The target is a heavy-metal-associated domain-containing protein from Lachnospiraceae.

Target sequence: MGKGLKMTTYMIAGLLFVFCGYVLYNYVRKLRRGDSCCTEGEAPIKKVRVADRNKANYPYQVTLRIEGMTCANCALRVENGLNSLPGAYAQVDLGQHLAKVLCKEAPDIMTLKKAVRDAGYIVVEVKDTEK

Starting nanobody, numbered sequentially along the chain: EVQLLESGGGLVQPGGSLRLSCAASGRTDDLYAMGWFRQAPGKGREFVATINLTFDIPYYGDSVKGRFTISRDNSKNTAYLQMNSLRAEDTAVYYCAAGESPYRNIREDGDYDYWGQGTQVTVSS

Folding the sequences together gives this model.
């Protein structure tokens, strides 16, 4: 009779341990999956370097206001998307939520918006400036 | 990969002026901001001024606004801090700082990647 009670106790403790381990495992997996963009301590995304870094060769300038950038890697994803466009030289200001895009040819606003959207963010305003 | 060389500190009387310089060398085309922080003995590091290099927008700490002016010479990769109407409480070691990452808060010292050696500014009668 006493052995049955001890065996039941061990079975319940074992089930609780497995359950707690499973819950902790799922919680840790969720954390590791959950925030690849804005997680503190993630390795910085490598910048796309623009071939022509002489800004005088870019007669056109457009400023974009972009929502959703919350960390340096978010801003770098947007910057890299813009800098991958031919004839574009962009720099993002995360604190102002702005991107300054220098262009060698008259800017195609739809292409710029698409590059930002493809990086995962949204242009909410185009602040056109002359050049 | 960026090196900051500071100059311009010293001893000055209250009400006097100093100009600090910070020359950046190396891969300076990746910089987003340059500026100064200061640290008085026994105190934490305080934001003084910074200039956003993308839009040339200056930012000032509340204690120095109206008295200090930050500017830069893009051709020399050099930032300048003109300090006017100096007070005893401005006495500190002034550190030039530069960052190569986009900033959420340009006023936070944790967002700067490169630091100068520090220059002493002493305001004493």
């Amino acid at each position: 009779m006493g052995k049955g009670l001890k065996m039941t106790t061990y079975m319940i403790a074992g089930l609780l341990f497995v359950f707690c381990g499973y819950v902790l495992y799922n919680y840790v997996r969720k954390l590791r999956r959950g925030d690849s963009c804005c997680t503190e301590g993630e390795a910085p995304i490598k910048k796309v370097r623009v071939a022509d870094r002489n800004k005088a060769n870019y007669p056109y300038q457009v400023t974009l206001r972009i929502e959703g950038m919350t960390c340096a890697n978010c801003a770098l994803r947007v910057e890299n998307g813009l800098n991958s466009l031919p004839g574009a030289y962009a720099q993002v200001d995360l604190g102002q939520h702005l991107a300054k895009v220098l262009c060698k040819e008259a800017p195609d606003i739809m292409t710029l918006k698409k590059a930002v959207r493809d990086a995962g963010y949204i242009v909410v305003e185009v602040k056109d400036t002359e050049k | 990969e960026v090196q900051l060389l500071e100059s311009g500190g010293g001893l000055v009387q209250p009400g006097g002026s100093l100009r600090l310089s910070c020359a950046a060398s190396g891969r300076t085309d990746d910089l987003y901001a340059m500026g100064w922080f200061r640290q008085a003995p026994g105190k934490g590091r305080e934001f003084v001024a910074t200039i956003n290099l993308t839009f040339d927008i200056p930012y000032y700490g509340d204690s120095v606004k109206g008295r200090f002016t930050i500017s830069r010479d893009n051709s020399k990769n050099t930032a300048y801090l003109q300090m006017n109407s100096l007070r005893a409480e401005d006495t500190a070691v002034y550190y030039c700082a530069a960052g190569e990452s986009p900033y959420r808060n340009i006023r936070e010292d944790g967002d700067y990647d490169y630091w100068g050696q520090g220059t002493q500014v002493t305001v004493s009668s």

All structures and outcomes described here are computed predictions, and none is an experimental measurement.

## Round 1: D29->S

The substitution D29->S, in the binder's CDR1 loop, is expected to hurt. D29 forms a salt bridge with target R53, whereas the serine variant cannot be placed reliably on the target. Serine is polar but uncharged, so the lost charge pairing is a likely cause. The starting design remains the incumbent, the best design so far.

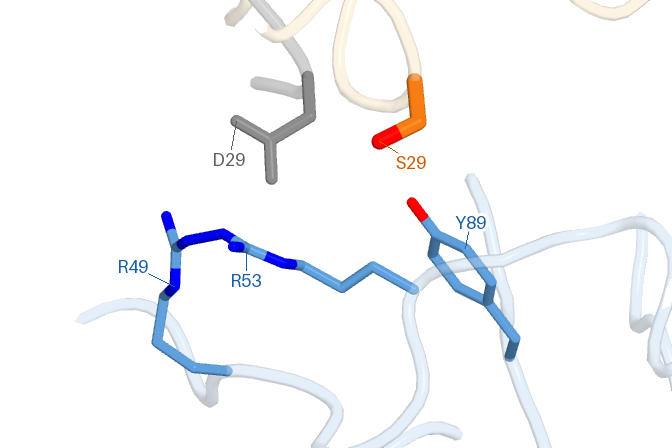
Binder D29->S beside target R49, R53 and Y89, with the old side chain gray, the new one orange and target residues blue. Here and below, any dashes link polar atoms that lie close in one sampled model; the discussion ignores those that don't recur across predictions.

## Round 2: Y32->F

Y32->F, also in CDR1, is predicted to diminish binding. The tyrosine hydrogen-bonds to target K47 and E79 and rests against target E79 and Q91. Phenylalanine keeps the ring but lacks the hydroxyl, and its binding mode is uncertain, which suggests that the ring alone is insufficient.

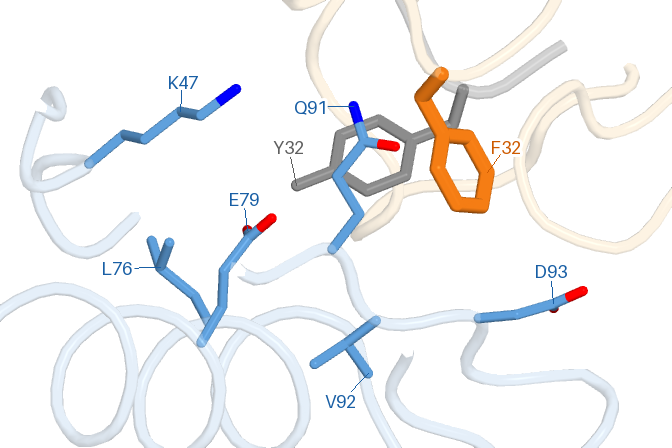
Y32->F amid target K47, L76, E79, Q91, V92 and D93.

## Round 3: E100->R

With E100->R in CDR3, the nanobody is expected to be a much weaker binder. E100 only grazes target K47, and the variant has no dependable placement, so contacts do not explain the size of the loss. One possibility is that reversing the charge near a lysine turns attraction into repulsion.

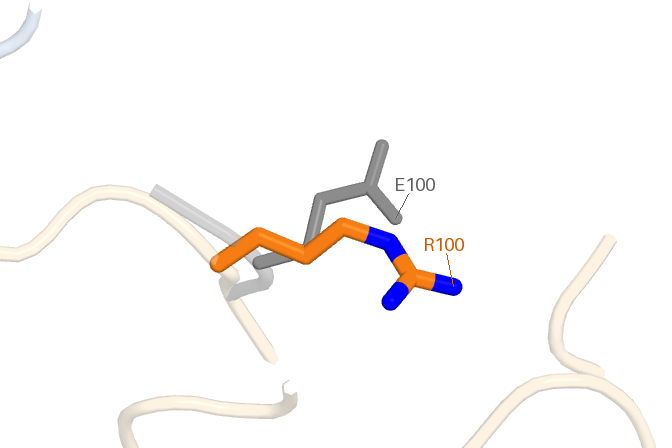
E100->R overlaid on the incumbent's pose, with no target residue near enough to draw.

## Round 4: Y32->P

Binding is predicted to diminish with Y32->P in CDR1. Proline offers neither the hydroxyl that reaches target K47 and E79 nor the aromatic surface that meets target Q91, and the modelled complex becomes uncertain. Its constrained backbone may also distort the loop.

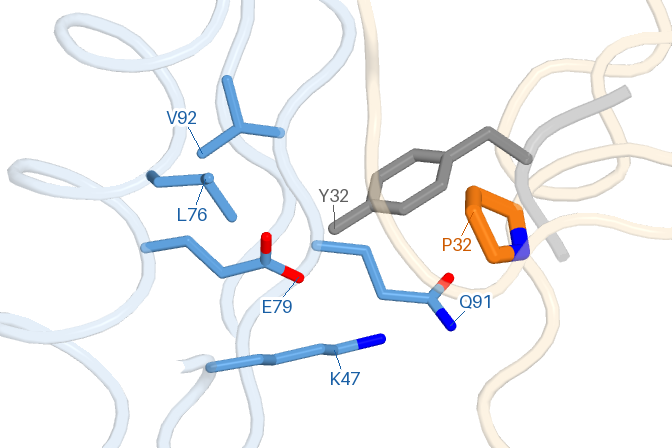
Y32->P with target K47, L76, E79, Q91 and V92.

## Round 5: D30->N

The CDR1 substitution D30->N is expected to hurt. D30 makes salt bridges with target K47 and R49, while the variant has no well-defined position on the target. Asparagine is nearly the same size as aspartate but neutral, which points to charge as the useful property.

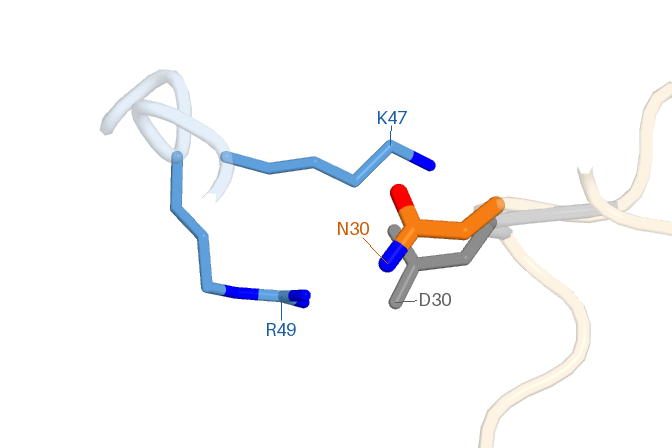
D30->N superimposed on the incumbent's pose, beside target K47 and R49.

## Round 6: T54->Y

In CDR2, T54->Y is expected to give a weaker binder. T54 hydrogen-bonds to target Q91 and lies against target K100, with which it also shares a backbone hydrogen bond. Tyrosine may be too bulky for this spot, although the variant's structure is too uncertain to confirm a clash.

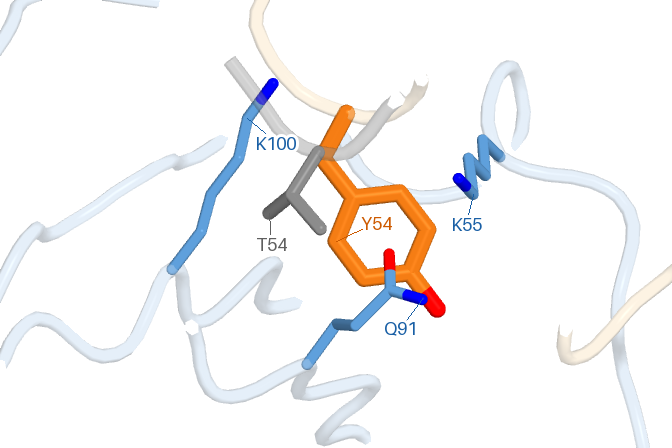
T54->Y overlaid on the incumbent's pose, with target K55, Q91 and K100.

## Round 7: D30->W

D30->W in CDR1 is predicted to diminish binding. Tryptophan cannot reproduce the salt bridges to target K47 and R49, and no convincing alternative arrangement emerges. Small and large neutral replacements have both lost ground, consistent with a need for negative charge.

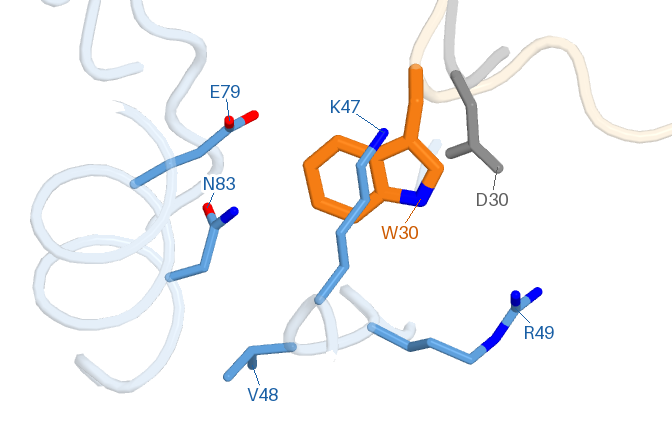
D30->W near target K47, V48, R49, E79 and N83.

## Round 8: R104->D

Reversing a CDR3 charge with R104->D is expected to hurt, so the starting design is still the incumbent. R104 leans on target L94, a contact that a long side chain can supply through its hydrocarbon portion. Short, charged aspartate probably suits a leucine less well, though its own contacts cannot be assigned.

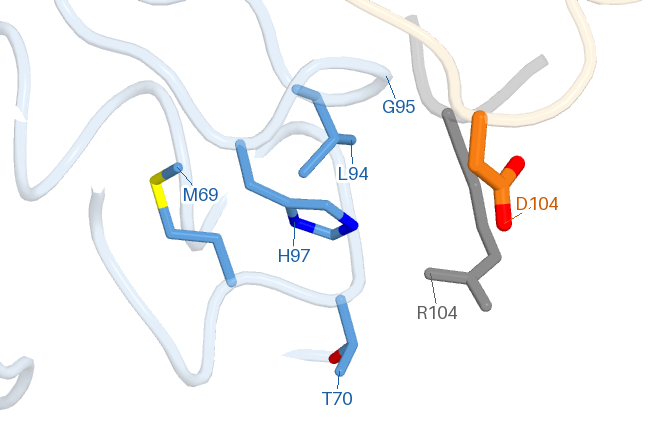
R104->D laid onto the incumbent's pose, with target M69, T70, L94, G95 and H97.

## Round 9: I57->R

I57->R, in CDR2, is predicted to boost binding. Isoleucine sits against target Q96, whereas arginine only brushes target Q96 and L98. Elsewhere, binder R104 gains a hydrogen bond to the backbone of target T70. The local contacts do not explain the gain, though a flexible polar side chain may suit the neighbouring glutamine. This variant becomes the incumbent.

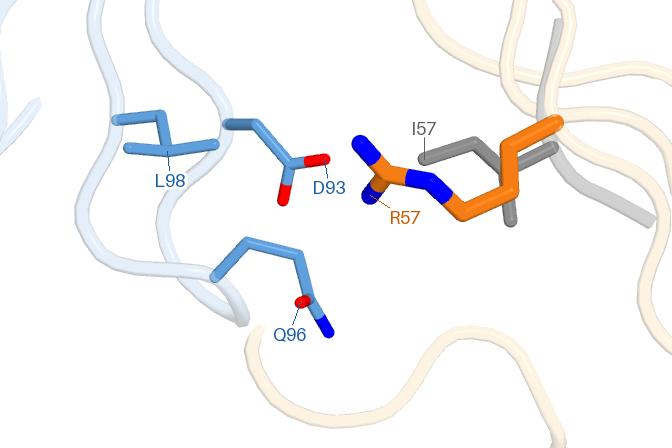
I57->R beside target D93, Q96 and L98.

## Round 10: L31->Q

Adding L31->Q in CDR1 is expected to help. Both residues make a backbone hydrogen bond to target Q91, an interaction that needs no particular side chain. The new contact lies in CDR3, where binder P102 now meets target L94, so the benefit may be indirect. Q31 joins R57 in the incumbent.

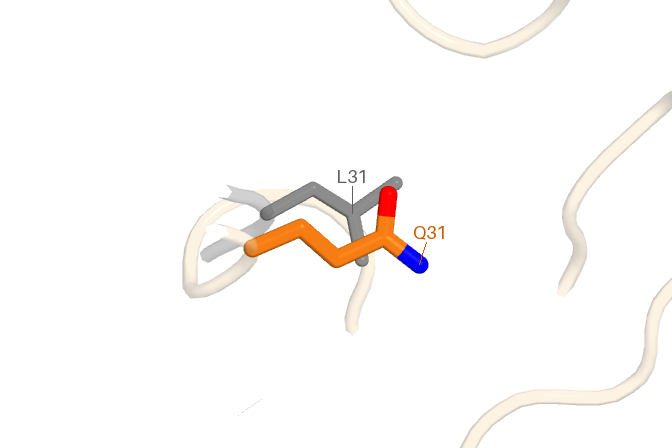
L31->Q, with no target residue close enough to draw.

## Round 11: Y32->S

The CDR1 substitution Y32->S is predicted to diminish binding sharply. In the incumbent, Y32 nestles against target K47, E79 and Q91 and hydrogen-bonds to that glutamate. The serine variant has no reliable placement. It retains a hydroxyl, but presumably on a side chain too short to span the gap.

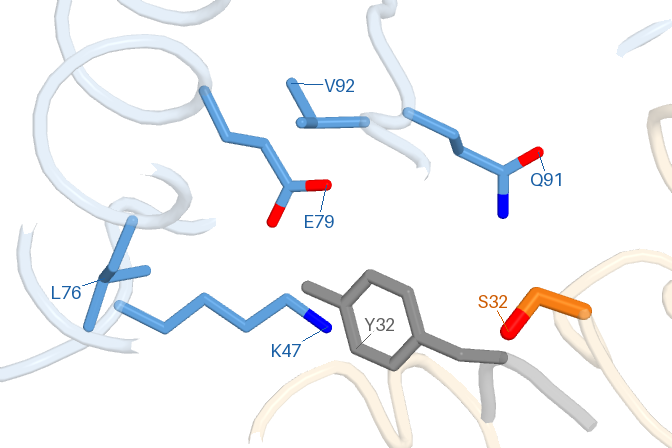
Y32->S among target K47, L76, E79, Q91 and V92.

## Round 12: Y32->L

At the same position, Y32->L is expected to make a much weaker binder. Leucine supplies hydrophobic bulk, but its side chain cannot hydrogen-bond to target E79 or present a flat face to target K47 and Q91. The complex is again uncertain. Together with the earlier variants, this suggests that ring and hydroxyl work together.

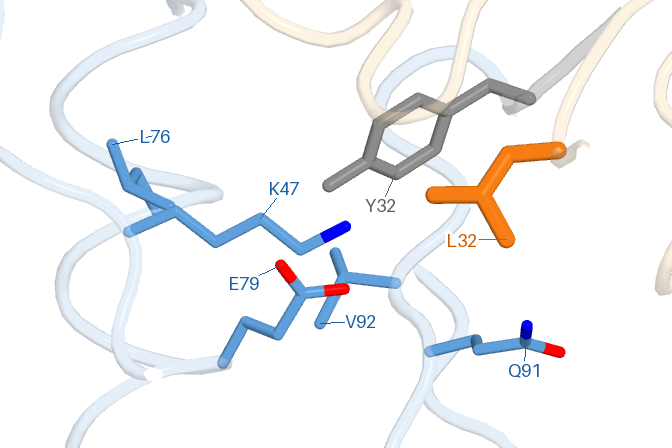
Y32->L with target K47, L76, E79, Q91 and V92.

## Round 13: P102->T

P102->T in CDR3 is expected to hurt severely. Proline fits against a nonpolar patch formed by target A72, A75, L76 and L94, while the threonine variant cannot be positioned with confidence. Threonine adds a polar group and frees the backbone, and either change could spoil the fit. The incumbent keeps P102.

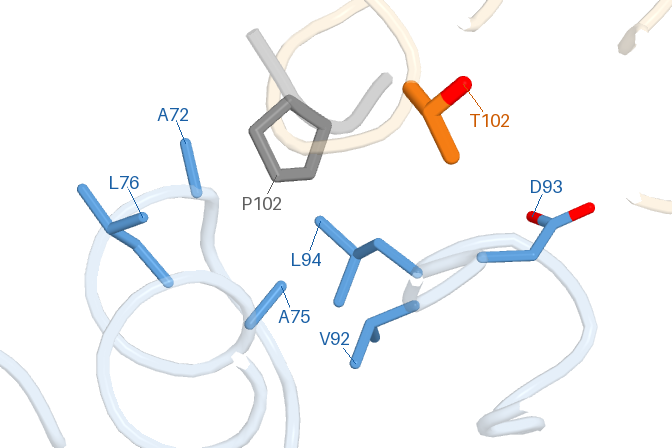
P102->T beside target A72, A75, L76, V92, D93 and L94.

## Round 14: Y103->I

With Y103->I in CDR3, the nanobody is expected to be a stronger binder. The tyrosine's hydrogen bond to target D93 disappears, but the backbone-to-backbone bond with target G95 survives. In CDR1, binder D30 gains a salt bridge with target K55 and a hydrogen bond to target Y89, while losing its backbone bond to target K47. Binder D29 also stops resting against target R53.

The gain may therefore arise from a rearrangement far from the substitution. I103 is carried forward with Q31 and R57.

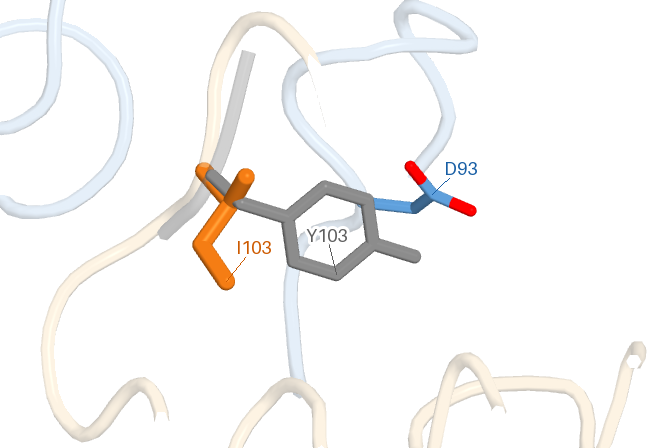
Y103->I next to target D93.

## Round 15: Y32->Q

Y32->Q in CDR1 is predicted to diminish binding. In place of tyrosine's contacts with target K47, E79 and Q91, glutamine hydrogen-bonds to the backbone of target V92 and touches target D93, and the nanobody shifts.

Binder D29 trades its salt bridge with target R49 for contact with target R53 and a backbone hydrogen bond to target K55. Binder D30 loses its salt bridge with that lysine, binder T54 parts from target D93, and binder R27 approaches the like charge of target R53. Tyrosine thus appears to hold an orientation in which the charges pair well, and the incumbent retains it.

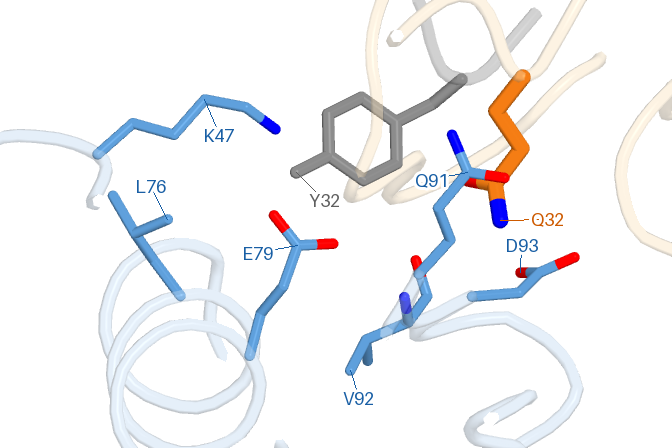
Y32->Q amid target K47, L76, E79, Q91, V92 and D93.

## Round 16: E108->D

The CDR3 substitution E108->D is expected to leave binding essentially unchanged. Neither residue makes a persistent contact with the target, so shortening the side chain while keeping its charge plausibly matters little. The incumbent stands.

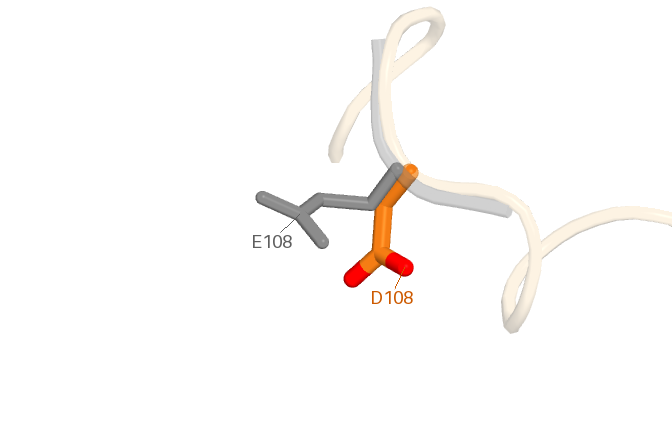
E108->D, with no target residue near enough to draw.

## The resulting design

The best design overall combines L31->Q, I57->R and Y103->I. It is expected to be a much stronger binder than the starting nanobody, and its interface is modelled with confidence.

Final sequence: EVQLLESGGGLVQPGGSLRLSCAASGRTDDQYAMGWFRQAPGKGREFVATINLTFDRPYYGDSVKGRFTISRDNSKNTAYLQMNSLRAEDTAVYYCAAGESPIRNIREDGDYDYWGQGTQVTVSS

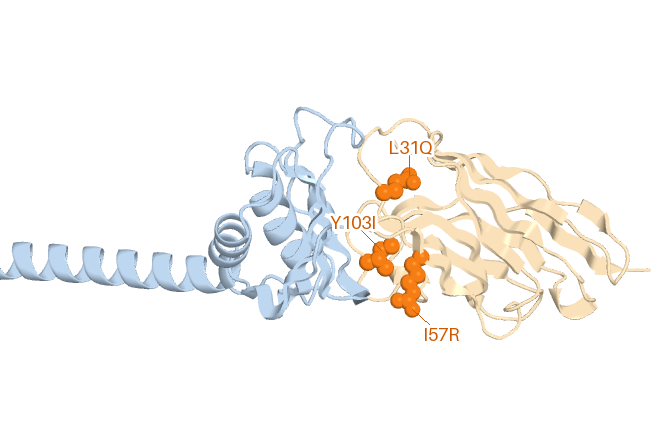
The whole final complex, with the target pale blue, the binder pale orange and the side chains that differ from the start as orange spheres.

## What this target wants from a binder

In CDR1, the predictions favor acidic residues facing the target's basic loop. In the final design, binder D29 pairs with target R49, and binder D30 with target R53 and K55. They also favor tyrosine at binder position 32, lying against target K47, E79 and Q91 and hydrogen-bonding to the glutamate.

In CDR2, they favor compact T54 against target Q91, D93 and K100, and R57, which in the final model hydrogen-bonds to target Q96. Binder N52 bonds to target D93, and binder F55 covers target T63, D93, L98 and K100, though neither position is tested by substitution.

In CDR3, they favor P102 on the target's nonpolar patch and the long R104 beside target L94. Binder positions 31 and 103 bond through their backbones, to target Q91 and G95 respectively, which appears to leave room for side-chain changes such as Q31 and I103.

The changes to avoid in the binder, according to the predictions, are neutralizing D29 or D30, putting a bulky ring at position 54 and making position 104 acidic. The largest expected losses come from reversing the charge of E100, replacing P102 with threonine, and exchanging Y32 for serine or leucine.